Researcher: The target is a GIY-YIG nuclease superfamily protein from Bacteroidota.

Target sequence: MFTVYILYSHKFNQIYIGYTSDLPNRFLSHNELATKGHTIKYRPWVIAYTEEYQSKTEAIKRENYLKSTQGRKFARDIIQEKFDSPDG

Starting antibody Fv: VH: QVQLVQSGAEVKKPGSSVKVSCKASGYSFTNDIFSWVRQAPGQGLEYLGYILAEVGKANYNDKFKGRVTITADKSTSTAYMELSSLRSEDTAVYYCARHIVLLTGNVIEVWGQGTMVTVSS VL: DVVMTQSPLSLPVTLGQPASISCRSSQSLVDEDGDISLYWFQQRPGQSPRRLIYKVSELDSGVPDRFSGSGSGTDFTLKISRVEAEDVGVYYCMQMRQSPWTFGQGTKLEIK

Predicted starting complex, target first:
Amino acid sequence: MFTVYILYSHKFNQIYIGYTSDLPNRFLSHNELATKGHTIKYRPWVIAYTEEYQSKTEAIKRENYLKSTQGRKFARDIIQEKFDSPDG
Amino acid sequence: QVQLVQSGAEVKKPGSSVKVSCKASGYSFTNDIFSWVRQAPGQGLEYLGYILAEVGKANYNDKFKGRVTITADKSTSTAYMELSSLRSEDTAVYYCARHIVLLTGNVIEVWGQGTMVTVSS
Amino acid sequence: DVVMTQSPLSLPVTLGQPASISCRSSQSLVDEDGDISLYWFQQRPGQSPRRLIYKVSELDSGVPDRFSGSGSGTDFTLKISRVEAEDVGVYYCMQMRQSPWTFGQGTKLEIK
């Protein structure tokens, strides 16, 4: 089981797109445990969206799409719908 | 003040089930990871699994797969661990632990007080 | 499963003297981003475990600076520069590189 996920940084208005077989562990890495990589710069992160795939190959294909120009627009639309609620 | 308060001690017969609760306070329940660890008398620590509460995604130690279920209830800020088909070797103190992502970007780790589960005939 | 092996399992120490605990993993704890998912926990008598060190060498909040961690890949060390009475307890290394998260056997530190 592989999860394709979108993280959002409210503080910096940034998105991150990835996949993992262990979402809880990967989420901790993005928010504290990693000492390197892009995500440290924009902490803290919240989960904005997830999708499940049985195969690693399908998860990678979806991740690649979400990193494209059209996929990033989809990601931004999801973030706006989830977090632009007047009630928060 | 961040706290985790677990349900009370339980005495169970072999073949039955136990469900331990872990009530969280102090910070938002979402964006947290709850983990469950056990410690048999005089023994070391062993993970049962963990859950990302926001999306309800759990990961289990395969040793317990099929017998352990970990859930979270956001409306009550409570995480649960249920262990079925209990055996005498399941006698242990069961701890919940919480990894809290702060708005500052830091992660705090907090442990509950532990719940003794005794399995005896 | 990643096996975590601690040495020694019993560590009697004189107050004010240094202590050193070794932890070895059965496989590399380096992840895809180059980070090392190795942690140290303290369990005082009758208490719940407490995280001391994350990411090999980073002290958790409220942990005295007489504690330090070091290591790489598969070999890790926890050091206490001067042991105090409050340091009595069992120390565990733990990995979060892959599921299941696993602990070492524990090292019981005692004042002799």

Modeller: All structures and binding outcomes here are predictions, with no measurements behind them.

Researcher: Numbering sequentially along each chain, heavy (HC) and light (LC), what does HC Gly105→Tyr do?

Modeller: Predicted affinity stays about level. This CDR-H3 glycine only grazes target Asn31, Arg43 and Pro44, and tyrosine finds no lasting partner despite its size. The starting design remains the running best.

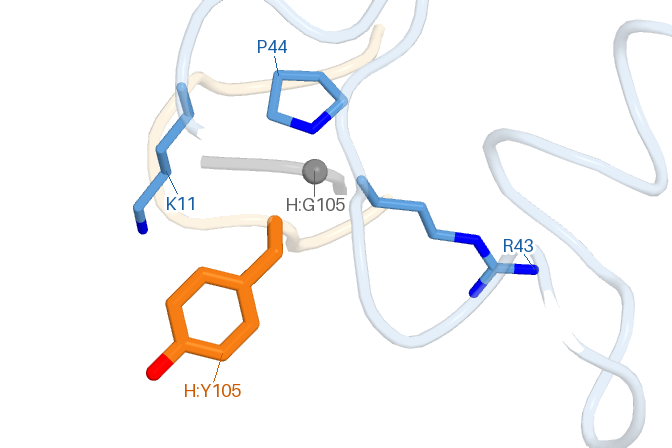
HC Gly105→Tyr near target Lys11, Arg43 and Pro44, with the old residue gray, the new orange and the target's blue. Throughout, dashed lines are the polar contacts of just the one model drawn; the description keeps to bonds found in a majority of the models.

Researcher: What about HC Val55→Ile, in CDR-H2?

Modeller: There is little change in predicted affinity. Valine brushes target Leu23, Ile47 and Thr50. The longer isoleucine rests against Thr50, but that contact apparently adds little, so valine stays.

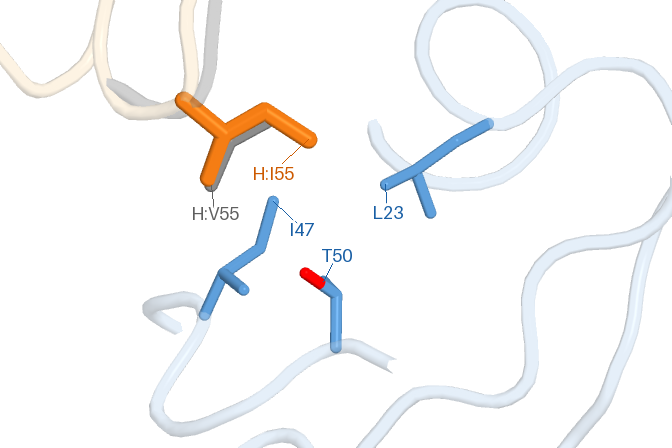
HC Val55→Ile beside target Leu23, Ile47 and Thr50.

Researcher: And HC Ile51→Met, in the same loop?

Modeller: Predicted affinity holds steady. Either side chain only skims target Pro24, so swapping one hydrophobic shape for another offers the target little that is new. The edit is not kept.

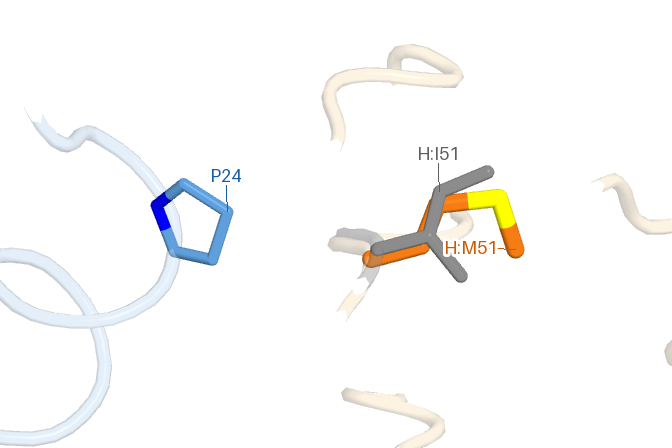
HC Ile51→Met near target Pro24.

Researcher: How does LC Trp101→Tyr fare, in CDR-L3?

Modeller: Predicted affinity is about the same. Tryptophan lies against target Asn25 and Leu28, whereas tyrosine meets Pro24 in a shifted pose. HC Tyr50 loses its hydrogen bond to target Asp22, while HC Glu54 engages target Lys82 more extensively. Gains and losses may cancel, and tryptophan stays.

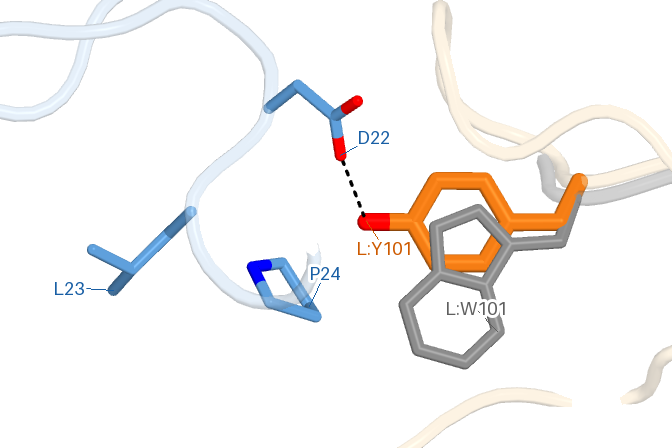
LC Trp101→Tyr near target Asp22, Leu23 and Pro24, with the old binder laid onto the new pose.

Researcher: What happens with HC Ile33→Val, in CDR-H1?

Modeller: Predicted affinity rises, and this mutant becomes the running best. Both residues sit against Pro24 and Leu28 on a target helix, and HC Asn31 even loses contact with target Phe27, so the contacts don't explain the gain. Valine, one carbon smaller, may fit this nonpolar patch more comfortably.

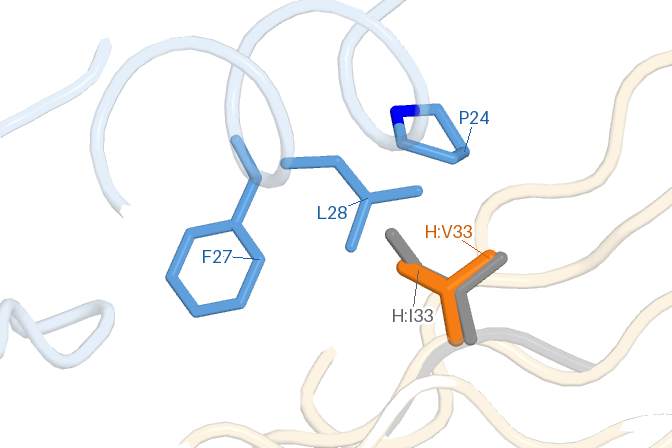
HC Ile33→Val beside target Pro24, Phe27 and Leu28.

Researcher: With that valine in place, what does LC Asp33→Trp do?

Modeller: It leaves predicted affinity essentially unchanged. The CDR-L1 aspartate forms a salt bridge with target Arg26, while tryptophan spreads over target Arg26, Ser29, His30 and Leu33. The broader contact may just repay the lost charge pair. Aspartate stays.

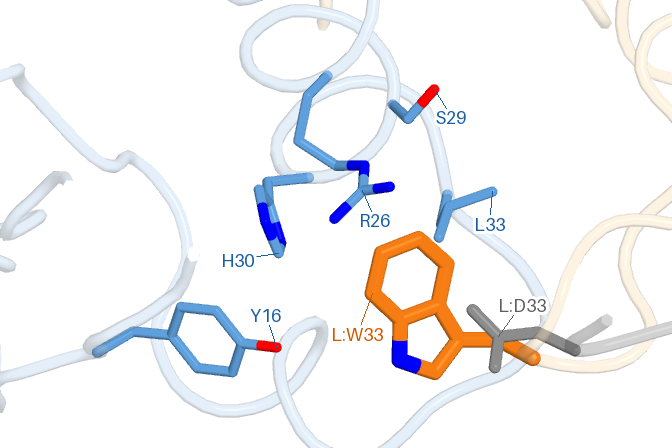
LC Asp33→Trp among target Tyr16, Arg26, Ser29, His30 and Leu33.

Researcher: And HC Tyr50→Asn, in CDR-H2?

Modeller: Predicted affinity falls, so tyrosine is retained. It hydrogen-bonds to target Asp22 and presses against both Asp22 and Pro24. Asparagine keeps only the proline contact, probably because it is too short to span the two. LC Trp101 also loses touch with target Leu28.

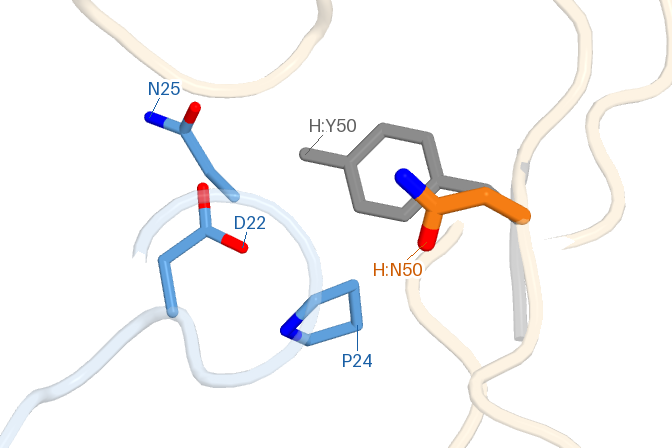
HC Tyr50→Asn beside target Asp22, Pro24 and Asn25.

Researcher: What comes of HC Glu54→Trp, further along that loop?

Modeller: This mutant's predicted affinity falls too, and it is set aside. Glutamate touches target Ile47 and forms a salt bridge with target Lys82. Tryptophan leans on the lysine but has no negative charge, which suggests that charge pairing matters more here than bulk.

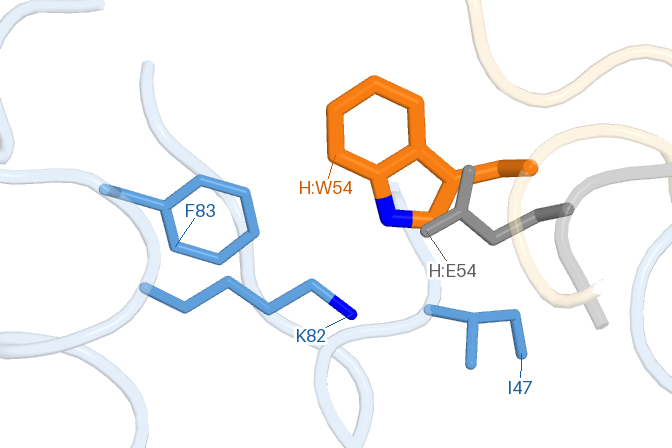
HC Glu54→Trp near target Ile47, Lys82 and Phe83.

Researcher: How about HC Leu103→Val, in CDR-H3?

Modeller: Predicted affinity hardly moves. Both residues make only glancing contact with Pro44 in a target loop, so shortening the side chain probably sacrifices little. The running best is unchanged.

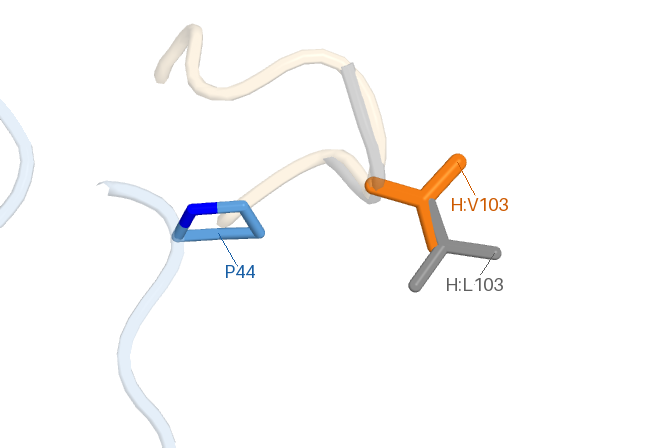
HC Leu103→Val near target Pro44.

Researcher: What does HC Lys57→Thr do in CDR-H2?

Modeller: Predicted affinity comes out level, and the edit is not kept. Lysine's salt bridge with target Glu52 gives way to threonine's contact with target Leu23, and LC Asp33 loses its bridge to target Arg26. The new nonpolar contact may offset those losses.

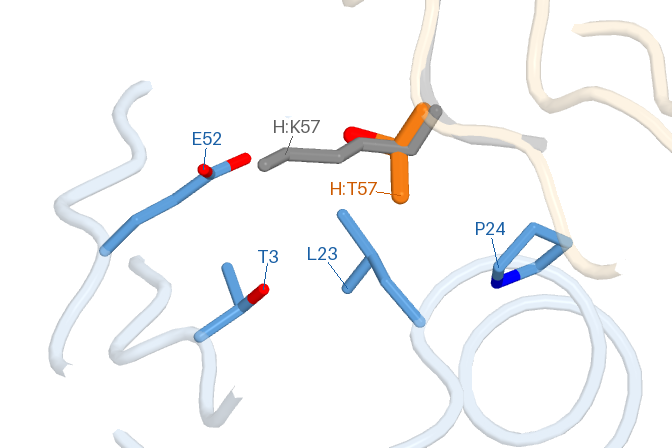
HC Lys57→Thr among target Thr3, Leu23, Pro24 and Glu52.

Researcher: And HC Tyr50→Asp?

Modeller: Here predicted affinity falls. Like asparagine, aspartate keeps the contact with target Pro24 but loses the hydrogen bond to target Asp22. It also brings a negative charge close to that acidic residue. Both short replacements point to a need for tyrosine's reach, so it stays.

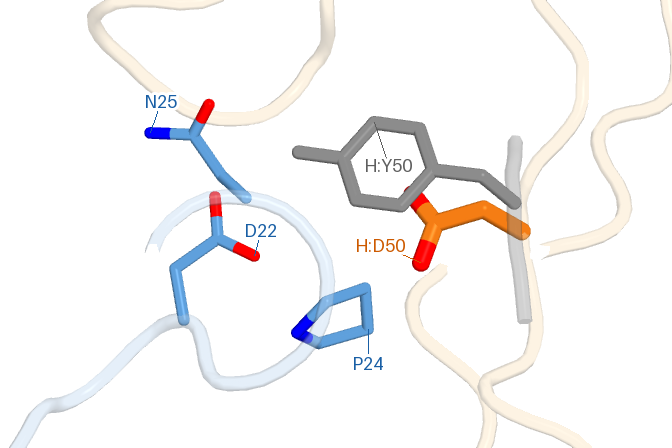
HC Tyr50→Asp beside target Asp22, Pro24 and Asn25.

Researcher: What is the outcome for HC Leu103→Ile?

Modeller: No real difference appears in predicted affinity. Isoleucine, like leucine and valine, scarcely reaches target Pro44, consistent with a peripheral position that is indifferent to branching. Leucine remains.

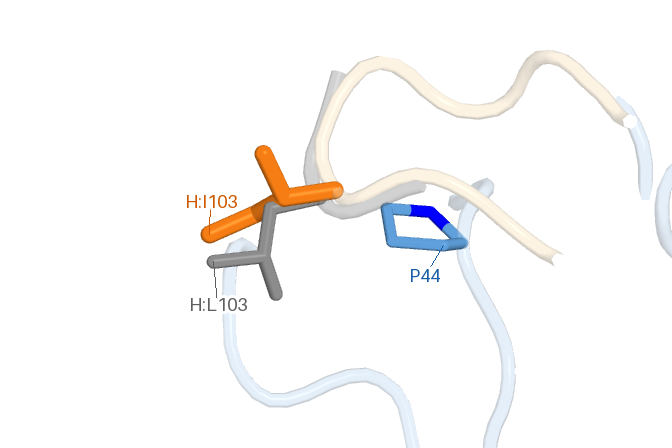
HC Leu103→Ile near target Pro44.

Researcher: How does HC Val33→Thr compare with the running best?

Modeller: Its predicted affinity falls, so valine is kept. Valine nestles against target Pro24 and Leu28, while threonine only brushes the proline. The two are similar in shape, so the likely cause is a hydroxyl replacing a methyl against a nonpolar surface. Hydrogen bonds appear elsewhere, but CDR-H3 loses contacts with target Phe27 and Asn31.

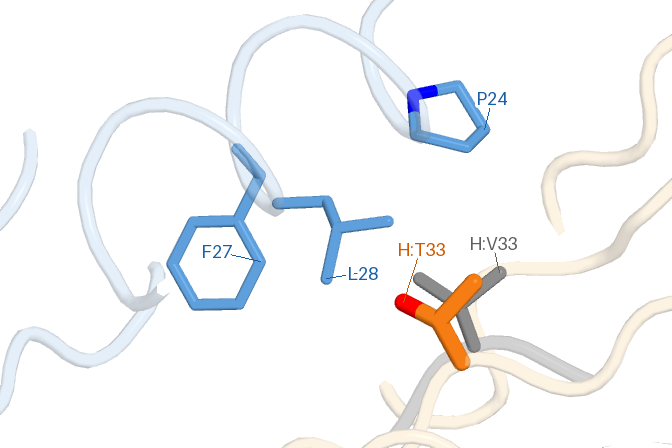
HC Val33→Thr beside target Pro24, Phe27 and Leu28.

Researcher: What about HC Lys57→Ile?

Modeller: Predicted affinity rises, making this the running best. Isoleucine gives up the salt bridge with target Glu52 and settles against target Leu23 and Thr50. As with threonine, LC Asp33 loses its bridge to target Arg26. Threonine reaches only the leucine and breaks even, so isoleucine's larger hydrophobic surface plausibly makes the difference.

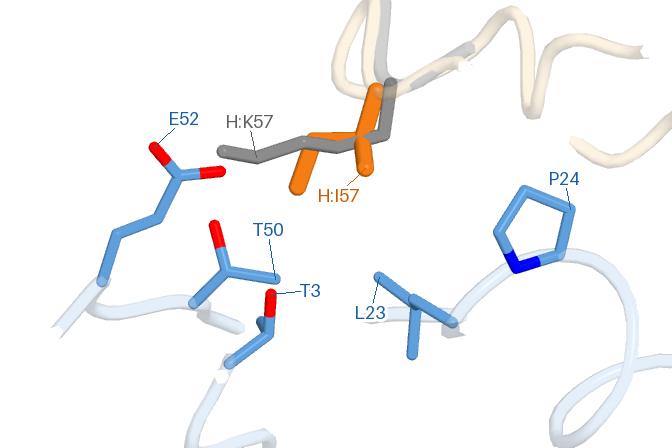
HC Lys57→Ile among target Thr3, Leu23, Pro24, Thr50 and Glu52.

Researcher: On that background, what does LC Arg97→Lys do?

Modeller: Predicted affinity is much as before. The edit preserves the positive charge in CDR-L3, and neither residue does more than graze target Asn25. Arginine stays.

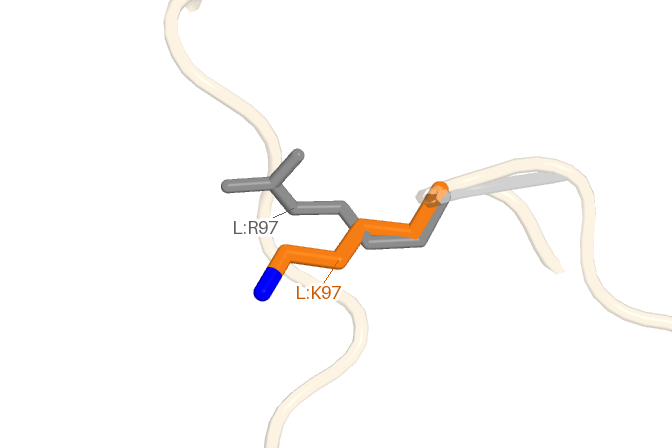
LC Arg97→Lys, with no target residue close enough to be drawn.

Researcher: And next door, LC Met96→Arg?

Modeller: With this edit predicted affinity rises, and it is carried forward. Arginine keeps the backbone hydrogen bond to target Asn25 but loses methionine's contact with target Leu33. Elsewhere, HC Asn31 regains target Phe27 and HC Tyr50 meets target Asn25, while LC Tyr39 loses target Leu33 and LC Lys55 loses a hydrogen bond to the backbone of target Glu32. Arginine's own contacts don't explain the gain, which may be indirect.

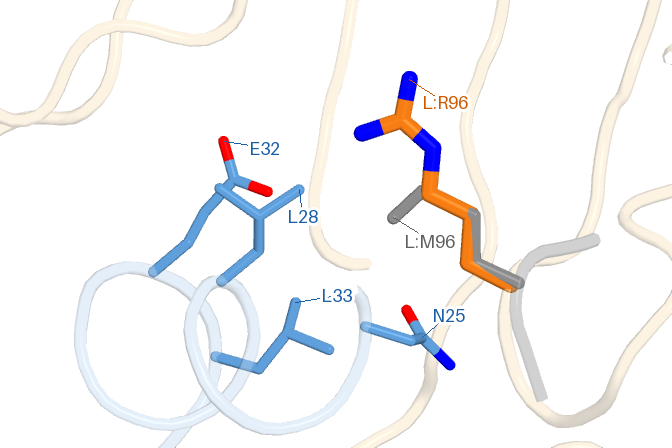
LC Met96→Arg near target Asn25, Leu28, Glu32 and Leu33.

Researcher: Which design is best overall?

Modeller: The mutant carrying HC Ile33→Val/HC Lys57→Ile/LC Met96→Arg. Its predicted affinity is far above the start's, and its interface is modelled with confidence.

Its sequence: VH: QVQLVQSGAEVKKPGSSVKVSCKASGYSFTNDVFSWVRQAPGQGLEYLGYILAEVGIANYNDKFKGRVTITADKSTSTAYMELSSLRSEDTAVYYCARHIVLLTGNVIEVWGQGTMVTVSS VL: DVVMTQSPLSLPVTLGQPASISCRSSQSLVDEDGDISLYWFQQRPGQSPRRLIYKVSELDSGVPDRFSGSGSGTDFTLKISRVEAEDVGVYYCMQRRQSPWTFGQGTKLEIK

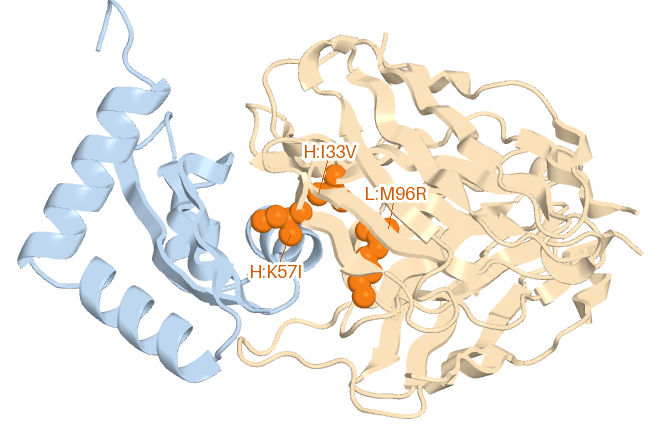
The whole final complex, target pale blue and binder pale orange, with side chains that differ from the start as orange spheres.

Researcher: So what does this target want from a binder?

Modeller: The predictions favor well-fitted hydrophobic cover over the target's helical Leu23, Pro24, Phe27 and Leu28, extending to Thr50 on a strand. That means a small nonpolar valine at HC 33 and isoleucine at HC 57. Around this patch, they favor tyrosine at HC 50 to span target Asp22 and Pro24, glutamate at HC 54 to pair with target Lys82, and arginine at LC 96, for less clear reasons.

HC Leu52, His99 and Val101 also cover the patch, while LC Arg51 and Tyr39 make polar contacts with target Glu32, and LC Asp35 with target Thr35. No mutant tests those positions, so their importance is inferred from the model alone.

The predictions disfavor a polar side chain at HC 33, a short polar or acidic one at HC 50, and trading the charge at HC 54 for bulk. Conservative edits at lightly engaged positions, such as HC 51, HC 103 and LC 97, are expected to change little.